# Edits at an Antibody Interface with a RidA Family Protein

Target, a RidA family protein from Pseudomonadota: MYTAQIPIDENGDVVAGGIEAQTRQTLDNLKHTLECANVGMDSVLQVMIYVTDRDYLKTVNQVYAEYFEAPYPNRAALVIAGLAREEMLVELVVYAAVP

Starting binder, an antibody Fv with heavy and light variable domains: VH: EVQLVESGGGLVQPGGSLRLSCAASGFTFSSSYDHWVRQAPGKGLEWVAGIHTSNGYTYYADSVKGRFTISADTSKNTAYLQMNSLRAEDTAVYYCARETSRPPPGMAYWGQGTLVTVSS VL: DIQMTQSPSSLSASVGDRVTITCRASQDIAKPLAWYQQKPGKAPKLLISWASKLQSGVPSRFSGSGSGTDFTLTISSLQPEDFATYYCQQVYLSLRTFGQGTKVEIK

This is the structural model for those sequences.
């Protein structure tokens, strides 16, 4: 399963509160998507982290650590010029094993 | 025009309860991070509570945990603060404040404040 | 909780002076720091977010700097309308915290 996760609410609006809130929402969206596929976060094999500012990475890393335990997925983090919406500060592209 | 309007303040005895409301209008986004911030007479700002309207996650200052409950009704674009077991030290002007999805984060929108007085 | 400590608690300055207010976080918060101005009887006004990003309509004499634990608000040439109390706020955690405030008085 290959999925892109963005920091949107159930109405498709980017959430307020800054990088911590957006990272948490993005990871909660991932968790929900995996649950709908009858798997958990331990099925995640690779996470690509995209942020719009290097100074966001500390916050992203701290929130991210709340959602994963060993053995950890493969991971890379990139700083990019922007995402599809101006309000988006983070996006995850995730590869997970599903039945 | 964007607006936040607090209501529900007043005089209450220690141990009593009040419910504050923060009515929002003129915002074009459905989700926000809504806050209550209080200021005791002659004192500084104290953050009290926050709610992310996208997922309902709530956060509280230690001074109010277990006594206050923040909530939101997104259909009415209104946040609430239920204040129970009130104490004299809860006497303050209570502001509601809102953060939108516009980066960077910060409380760009504030109401006028509503006075809560807890006194015998 | 992240504690925010401002220095000084108050200051007096003349019109035209350069004013500097500092804010220290009890832990590393990187850049998510906001500054507010509050005049008596009014709600606070957001001046700066992300340590250094000036809000629309805020005069360019206001500037912010810092990262990690140490942050500074500077008013390059104090004006009569800048008489107010200034607050820093960490916006790093959803659990927000304000500094205790710095009152700027005009001599």

## The site

RidA proteins are best known for clearing reactive enamine and imine intermediates. The antibody faces a patch made from a loop (Asp9 to Gly18), the helix that follows it (Ile19 to Asp28), a second helix around Asp55 to Thr59, and a loop near Glu87. Much of this surface is acidic, with Arg24 and Lys58 as positive exceptions.

Binder residues carry the prefix H: (heavy chain) or L: (light chain), and residues without a prefix are the target's. Numbering runs sequentially along each chain, not by an antibody scheme.

At the start, the heavy chain covers the first loop and helix. H:Ser30 and H:Ser31 hydrogen-bond to Asn11, Asp13 and Asp9, H:Tyr33 packs against Ala16 and Gly17, and H:Tyr57 lies on Arg24. The light chain covers the second helix, where L:Trp50 packs against Asp55 and Tyr56, and L:Asp28 and L:Lys31 form salt bridges with Lys58 and Asp55.

Every structure and every outcome below comes from a prediction model; nothing has been measured in the laboratory. Each mutant is compared with the working design, the best one so far.

## H:Y57R

Problem: H:Tyr57 sits in CDR-H2. What happens when H:Y57R replaces its aromatic ring with a positive charge?

Solution: The mutant is predicted to bind about as well as the working design, which stays unchanged. H:Tyr57 packs on Arg24 and hydrogen-bonds to Asp28. H:Arg57 gives up the packing and forms a salt bridge with Asp28. Perhaps the gain in charge pairing offsets the lost aromatic contact.

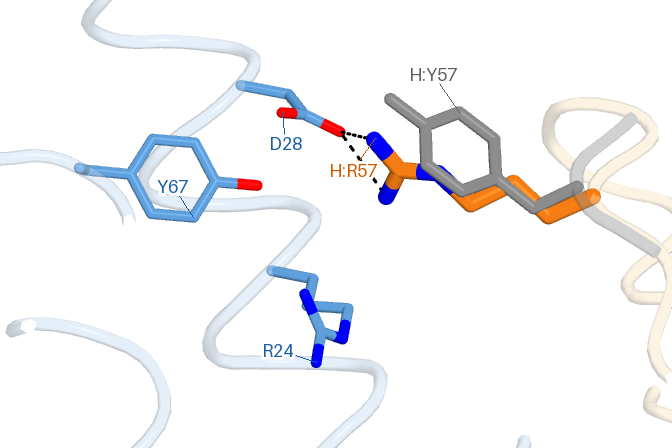
H:Y57R near target residues Arg24, Asp28 and Tyr67, with the old side chain in gray, the new one in orange and the target's residues in blue. In every panel, a dashed line is a polar contact in that particular model; a bond that most other predictions lack is treated as absent in the text.

## H:S30T + H:S31H

Problem: Two neighboring serines in CDR-H1 change together, H:S30T and H:S31H. How does the pair fare?

Solution: This mutant is predicted to bind worse, and neither edit is kept. The serines hydrogen-bond to Asn11 and Asp13 (H:Ser30) and to Asp9 (H:Ser31). The model cannot place either replacement with confidence, so those bonds can no longer be counted on. Histidine's greater bulk may be part of the problem, but the two edits are not separated.

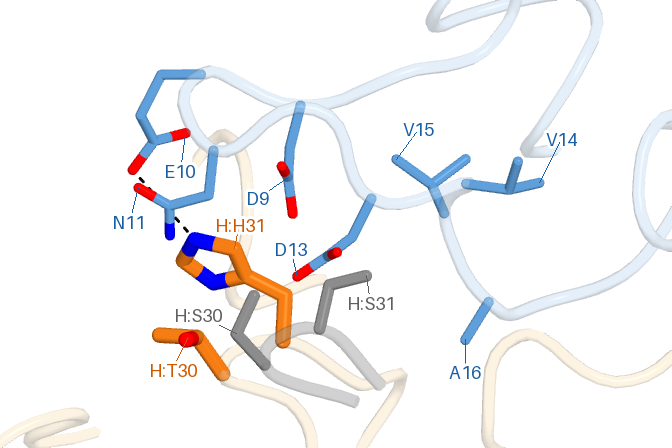
H:S31H and H:S30T beside target residues Asp9, Glu10, Asn11, Asp13, Val14, Val15 and Ala16.

## H:S54V + L:Y92R

Problem: H:S54V, in CDR-H2, removes a hydroxyl, while L:Y92R, in CDR-L3, swaps an aromatic ring for a positive charge. What is the joint effect?

Solution: Predicted binding is far worse, so the working design stands. H:Ser54 packs on Val15; L:Tyr92 packs on Thr59 and hydrogen-bonds to Gln62. Neither new side chain has a reliable placement. One possible factor is charge, since Lys58, next to Thr59 in the sequence, would repel an arginine. The pairing leaves open which edit does the harm.

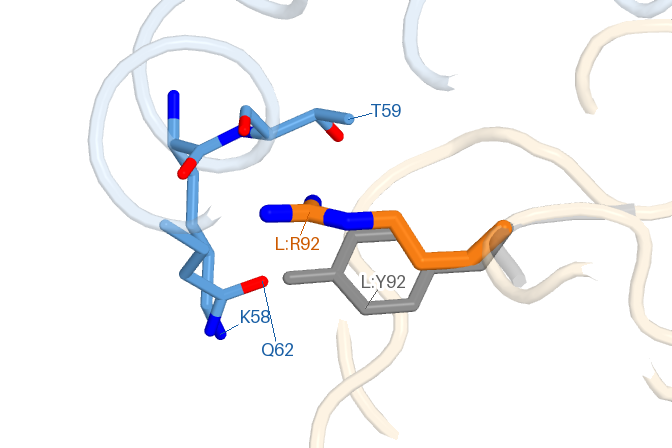
L:Y92R, with the mutant laid onto the earlier design's pose, near target residues Lys58, Thr59 and Gln62.

## H:R102T + H:P105L

Problem: Both edits fall in CDR-H3. H:R102T removes a positive charge, and H:P105L trades a rigid residue for a larger, flexible one. Where does this leave the design?

Solution: It is predicted to bind worse, and both edits are dropped. H:Pro105 packs on Gly18, whereas H:Arg102 has no lasting contact with the target. The model is unsure where either new side chain goes. The contacts do not show why the mutant suffers, or which edit is responsible.

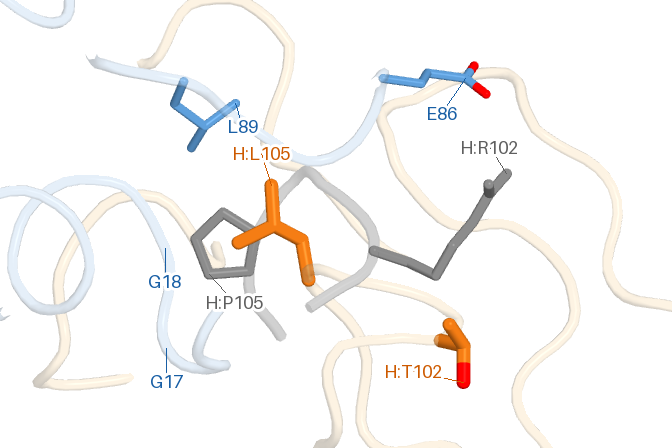
H:P105L and H:R102T around target residues Gly17, Gly18, Glu86 and Leu89.

## H:S54M + L:D28Q

Problem: H:S54M puts a long nonpolar side chain in CDR-H2, and L:D28Q neutralizes an acid in CDR-L1. Does the combination help or hurt?

Solution: Neither, by prediction: the mutant is expected to bind about equally well, and the working design is retained. H:Ser54 packs on Val15, while H:Met54 packs on Asp9 and Glu10 instead. L:Asp28 holds Lys58 through a salt bridge and a backbone hydrogen bond; L:Gln28 only grazes it. Glutamine is neutral and cannot keep the salt bridge, so the methionine's new packing may make up for that.

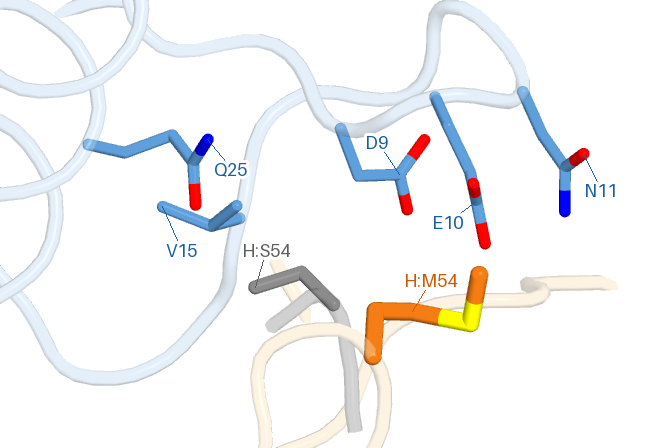
H:S54M near target residues Asp9, Glu10, Asn11, Val15 and Gln25.

## H:Y33H + L:K31T

Problem: H:Y33H changes an aromatic residue in CDR-H1, and L:K31T removes a positive charge from CDR-L1. What do they do together?

Solution: The pair is predicted to bind far worse and is not carried forward. H:Tyr33 packs on Ala16 and Gly17, and L:Lys31 packs on Asp55 and forms a salt bridge with it. Neither replacement settles into a dependable position. Threonine has no charge with which to hold Asp55, which may contribute, though the share of each edit is unknown.

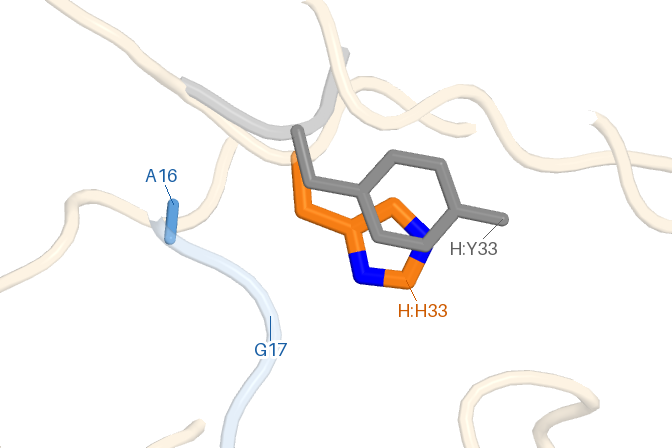
H:Y33H beside target residues Ala16 and Gly17.

## L:W50E

Problem: L:Trp50 lies in CDR-L2, against the second helix. What does L:W50E, a large aromatic ring exchanged for an acid, do on its own?

Solution: It is predicted to bind better, and L:Glu50 enters the working design. L:Trp50 packs on Asp55 and Tyr56. L:Glu50 keeps the contact with Tyr56 and adds a hydrogen bond to it, which may compensate for the lost ring. H:Ser31 also gains a hydrogen bond to the backbone of Ala16.

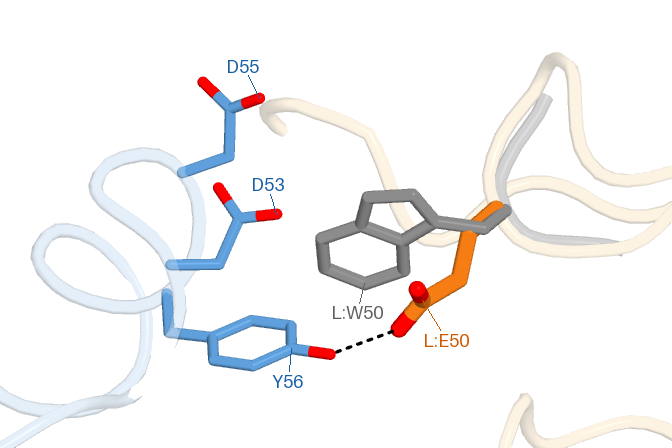
L:W50E near target residues Asp53, Asp55 and Tyr56.

## H:Y57E + H:S101P

Problem: H:Y57E places an acid in CDR-H2, and H:S101P puts a proline in CDR-H3. How does the mutant compare?

Solution: Predicted binding is roughly unchanged, and the edits are not adopted. H:Tyr57 packs on Arg24 and bonds to Asp28, but H:Glu57 sits close to Asp28 with the same charge. H:Ser101 packs on Val14; H:Pro101 reaches Val14, Val15, Ala16 and Glu87. L:Ala30 loses its packing on Asp55. The proline's wider contact may balance the repulsion at position 57.

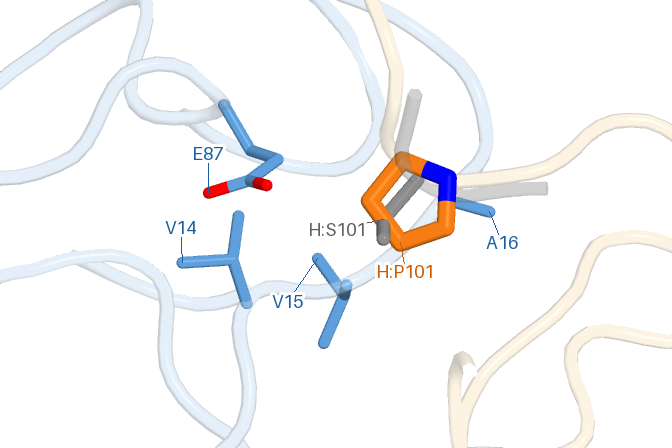
H:S101P among target residues Val14, Val15, Ala16 and Glu87.

## H:S54L + L:S94G

Problem: H:S54L enlarges a CDR-H2 side chain, and L:S94G removes one from CDR-L3. What is the result?

Solution: The model expects worse binding, so both are set aside. H:Leu54 packs on Asp9 as well as Val15, and H:His52 gains a hydrogen bond to the backbone of Ala16. Against that, L:Ser94 hydrogen-bonds to Glu20, and L:Gly94 hardly meets it. Having no side chain, glycine cannot replace that bond, a likely cost. H:Tyr57 also loses its bond to Asp28, and L:Tyr92 its packing on Thr59.

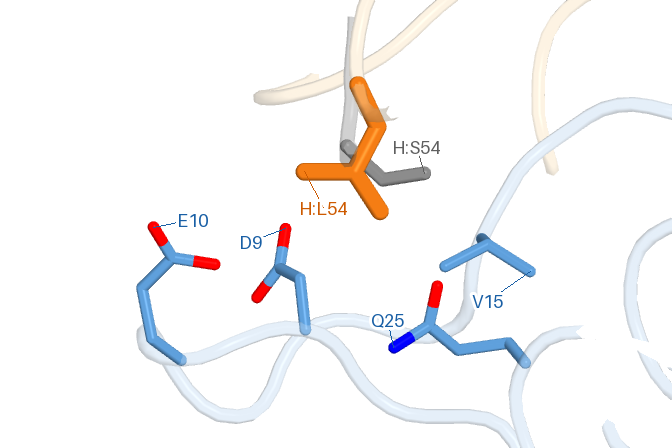
H:S54L near target residues Asp9, Glu10, Val15 and Gln25.

## H:S31T + L:L93I

Problem: Two conservative edits come together, H:S31T in CDR-H1 and L:L93I in CDR-L3. Is the difference noticeable?

Solution: Hardly: the mutant is predicted to bind about the same, and the working design continues. H:Ser31 hydrogen-bonds to the backbone of Ala16, whereas H:Thr31 packs on Val15. L:Leu93 brushes Glu20 and Gln62, and L:Ile93 packs more firmly on Glu20. Similar size and polarity probably keep both changes mild.

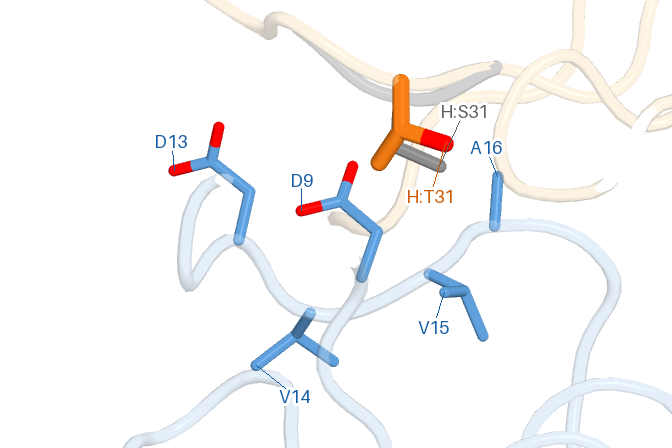
H:S31T beside target residues Asp9, Asp13, Val14, Val15 and Ala16.

## H:Y33I

Problem: H:Y33I, alone in CDR-H1, replaces an aromatic ring with a branched nonpolar side chain. What follows?

Solution: Predicted binding is about the same, and H:Tyr33 stays. The tyrosine packs on Ala16 and Gly17; the isoleucine keeps only Ala16. The binder also shifts on the target. H:Ser101 now packs on Glu87, H:Pro103 packs on Leu89, and L:Asp28 forms a salt bridge with Lys58. In exchange, H:Ser30 loses its bond to Asp13, and H:Tyr57 loses both Arg24 and Asp28. These gains and losses may roughly cancel.

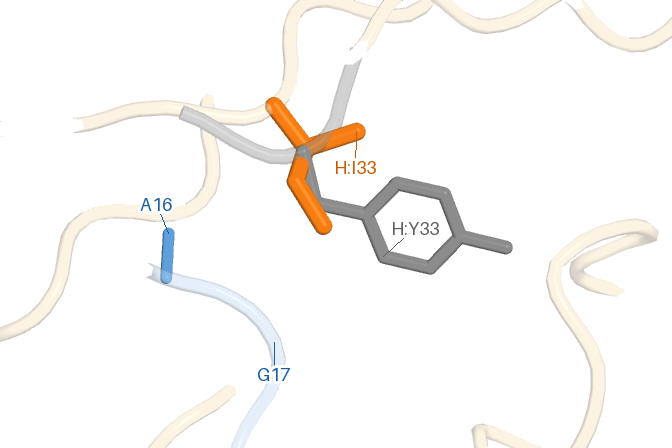
H:Y33I near target residues Ala16 and Gly17.

## H:S31K

Problem: The loop facing H:Ser31 is rich in acids. How does H:S31K, a single edit adding a positive charge, perform?

Solution: It is predicted to bind worse and is not kept. H:Ser31 hydrogen-bonds to the backbone of Ala16. H:Lys31 forms a salt bridge with Asp9 and Glu10 instead, which looks favorable on paper, so the contacts do not explain the result. Lysine's greater size may carry a cost here.

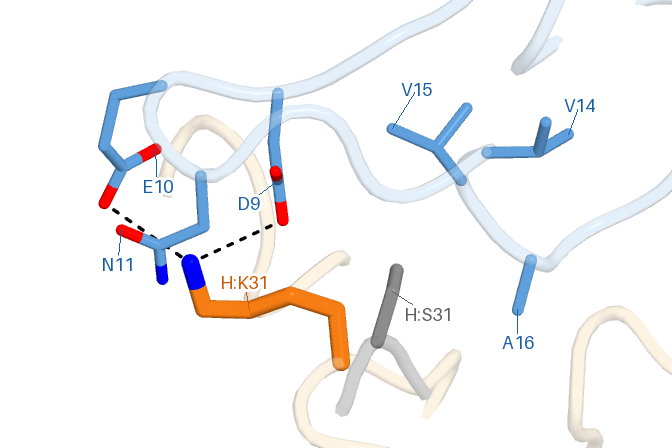
H:S31K among target residues Asp9, Glu10, Asn11, Val14, Val15 and Ala16.

## L:Y92W

Problem: L:Y92W exchanges one aromatic residue for a larger one in CDR-L3. Does the extra size matter?

Solution: Not appreciably, according to the model, which predicts similar binding; L:Tyr92 remains. Both side chains pack on Lys58, Thr59 and Gln62, but the tyrosine hydrogen-bonds to Gln62 and the tryptophan to Thr59. H:Ser101 gains packing on Glu87, while H:Tyr57 loses its bond to Asp28. The shared aromatic character may explain why so little changes.

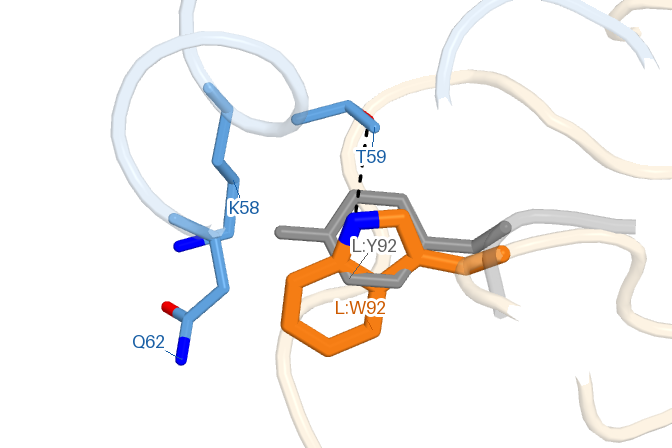
L:Y92W near target residues Lys58, Thr59 and Gln62.

## L:P32D + L:R96Y

Problem: L:P32D introduces an acid in CDR-L1, and L:R96Y replaces a positive charge with an aromatic ring in CDR-L3. What does the pair do?

Solution: The mutant is predicted to bind better, and both edits join the working design. L:Pro32 has no steady contact, but L:Asp32 hydrogen-bonds to Thr59, something proline's side chain cannot do, and this may help. L:Arg96 bonds to the backbone of Gly17, and L:Tyr96 has no steady contact in its place. H:Ser30 now packs on Asp13 and H:Ser101 on Glu87, while H:Tyr57, L:Ala30 and L:Tyr92 each lose a contact. The credit cannot be divided between the edits.

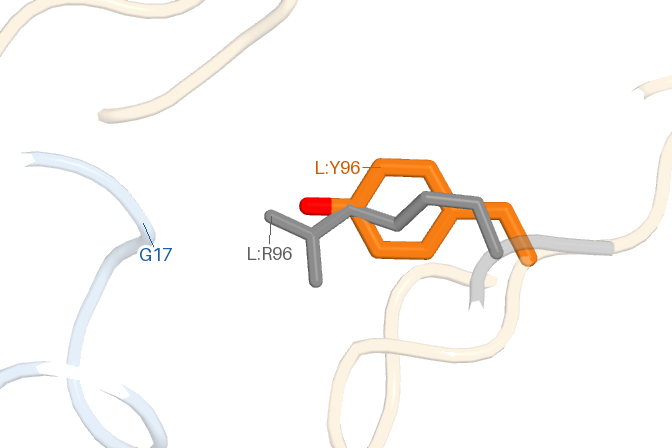
L:R96Y beside target residue Gly17.

## H:S54Y + H:S101F

Problem: Two heavy-chain serines become aromatic, H:S54Y in CDR-H2 and H:S101F in CDR-H3. How does the interface respond?

Solution: Predicted binding is far worse, and the serines stay. H:Tyr54 actually gains contacts, packing on Val15 and Gln25 and bonding to the backbone of Ala16. H:Phe101 still packs on Val14 and Glu87 but loses the serine's hydrogen bond to the backbone of Val14. Phenylalanine's side chain cannot make that bond, which may matter, though the contacts alone do not account for so large a drop.

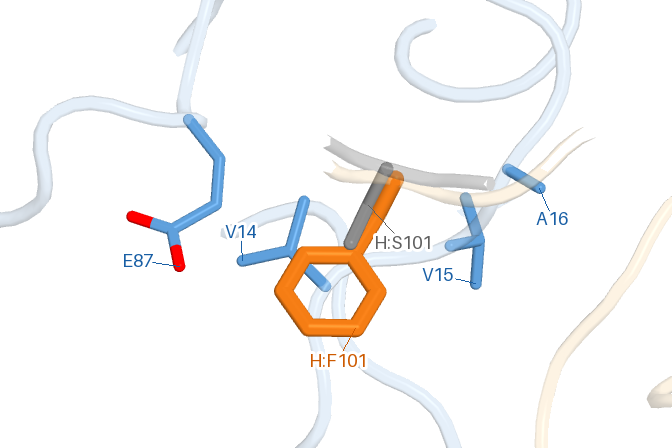
H:S101F near target residues Val14, Val15, Ala16 and Glu87.

## H:S31V + H:S101L

Problem: H:S31V and H:S101L replace polar residues with nonpolar ones in CDR-H1 and CDR-H3. What is the outcome?

Solution: The mutant is predicted to bind far worse and is rejected. H:Ser31 only skims the loop from Asp9 to Ala16, but H:Ser101 packs on Val14 and Glu87 and bonds to the backbone of Val14. Neither new side chain can be placed with confidence. Leucine's side chain cannot form the serine's hydrogen bond, a plausible part of the loss.

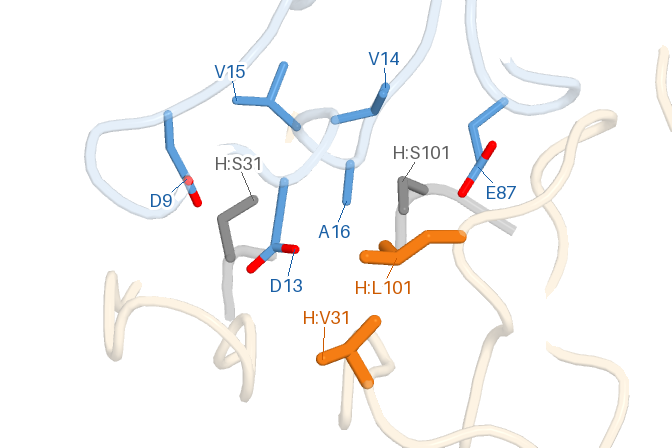
H:S101L and H:S31V around target residues Asp9, Asp13, Val14, Val15, Ala16 and Glu87.

## H:P105F + L:E50W

Problem: H:P105F puts an aromatic ring in CDR-H3, and L:E50W returns tryptophan to CDR-L2. What happens when both are present?

Solution: Binding is predicted to be far better, and both edits are carried forward. The binder shifts on the target. H:Pro105 packs on Gly18, but H:Phe105 packs on Glu87. L:Glu50 contacts Tyr56, while L:Trp50 now packs on Glu86 and Glu87, not on the helix it touched at the start. H:Ser31 bonds to Asp9, H:Asn55 bonds to Gln25 and H:Tyr33 packs on Ala16, although H:Ser30 loses its contacts with Asp9 and Asp13. Two large rings may simply cover more surface, but their separate effects are unknown.

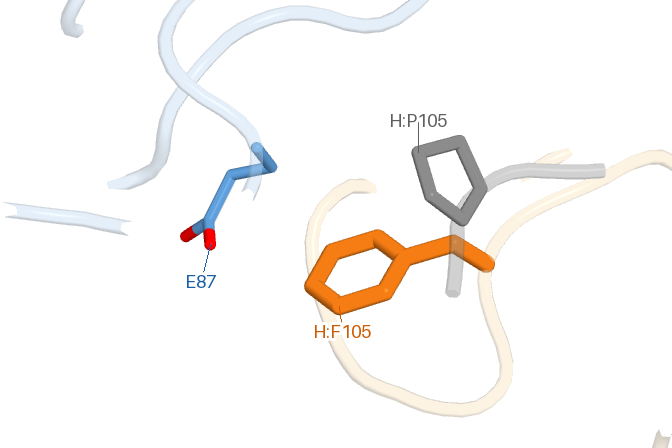
H:P105F near target residue Glu87, with the old binder laid onto the new pose.

## The final design

The last mutant is the best overall, predicted to bind far better than the start. It differs from the start by H:P105F, L:P32D and L:R96Y; L:Trp50 is back to its original identity.

Final binder, heavy and light variable domains: VH: EVQLVESGGGLVQPGGSLRLSCAASGFTFSSSYDHWVRQAPGKGLEWVAGIHTSNGYTYYADSVKGRFTISADTSKNTAYLQMNSLRAEDTAVYYCARETSRPPFGMAYWGQGTLVTVSS VL: DIQMTQSPSSLSASVGDRVTITCRASQDIAKDLAWYQQKPGKAPKLLISWASKLQSGVPSRFSGSGSGTDFTLTISSLQPEDFATYYCQQVYLSLYTFGQGTKVEIK

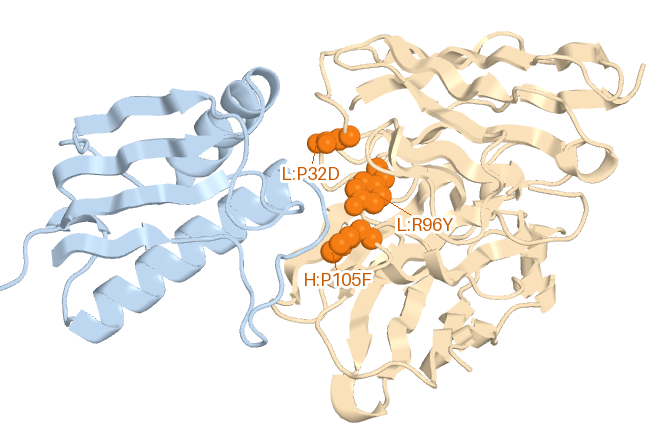
The whole final complex, with the target in pale blue, the binder in pale orange and the side chains that differ from the start as orange spheres.

## What this target wants from a binder

The predictions favor small, polar side chains against the first loop. H:Ser101 bonds to the backbone of Val14 in the final model. Phenylalanine and leucine there both accompany large predicted losses, though always beside another edit, while proline comes through level. At H:31, serine or threonine seems suitable; lysine alone is predicted to be worse, despite its salt bridge. No replacement at H:Ser54 improves the prediction, but each was tested in a pair.

Aromatic residues suit several other places. L:Tyr92 reaches across the second helix, and tryptophan serves about equally well; arginine is best avoided, with the caution that it was tested in a pair. H:Tyr33 covers Ala16 and Gly17, and isoleucine is tolerated. H:Tyr57 spans Arg24 and Asp28 but seems replaceable. H:Phe105 and L:Trp50 pack by Glu86 and Glu87 as a pair. Position L:50 also shows that context matters: glutamate is favored in one pose, and tryptophan in another alongside H:Phe105.

Charge works best where it finds a partner. In the final model, H:Arg102 pairs with Asp13 and L:Lys53 with Glu86, while L:Asp32 hydrogen-bonds to Tyr56. L:Asp28 now sits near Asp55, a like charge that may be worth revisiting. L:Ser94 bonds to Gly17 and Glu20, and L:Tyr96 to the backbone of Gly17, so both look worth keeping. Above all, a new contact is not enough by itself: several mutants gain one and are still predicted to bind worse.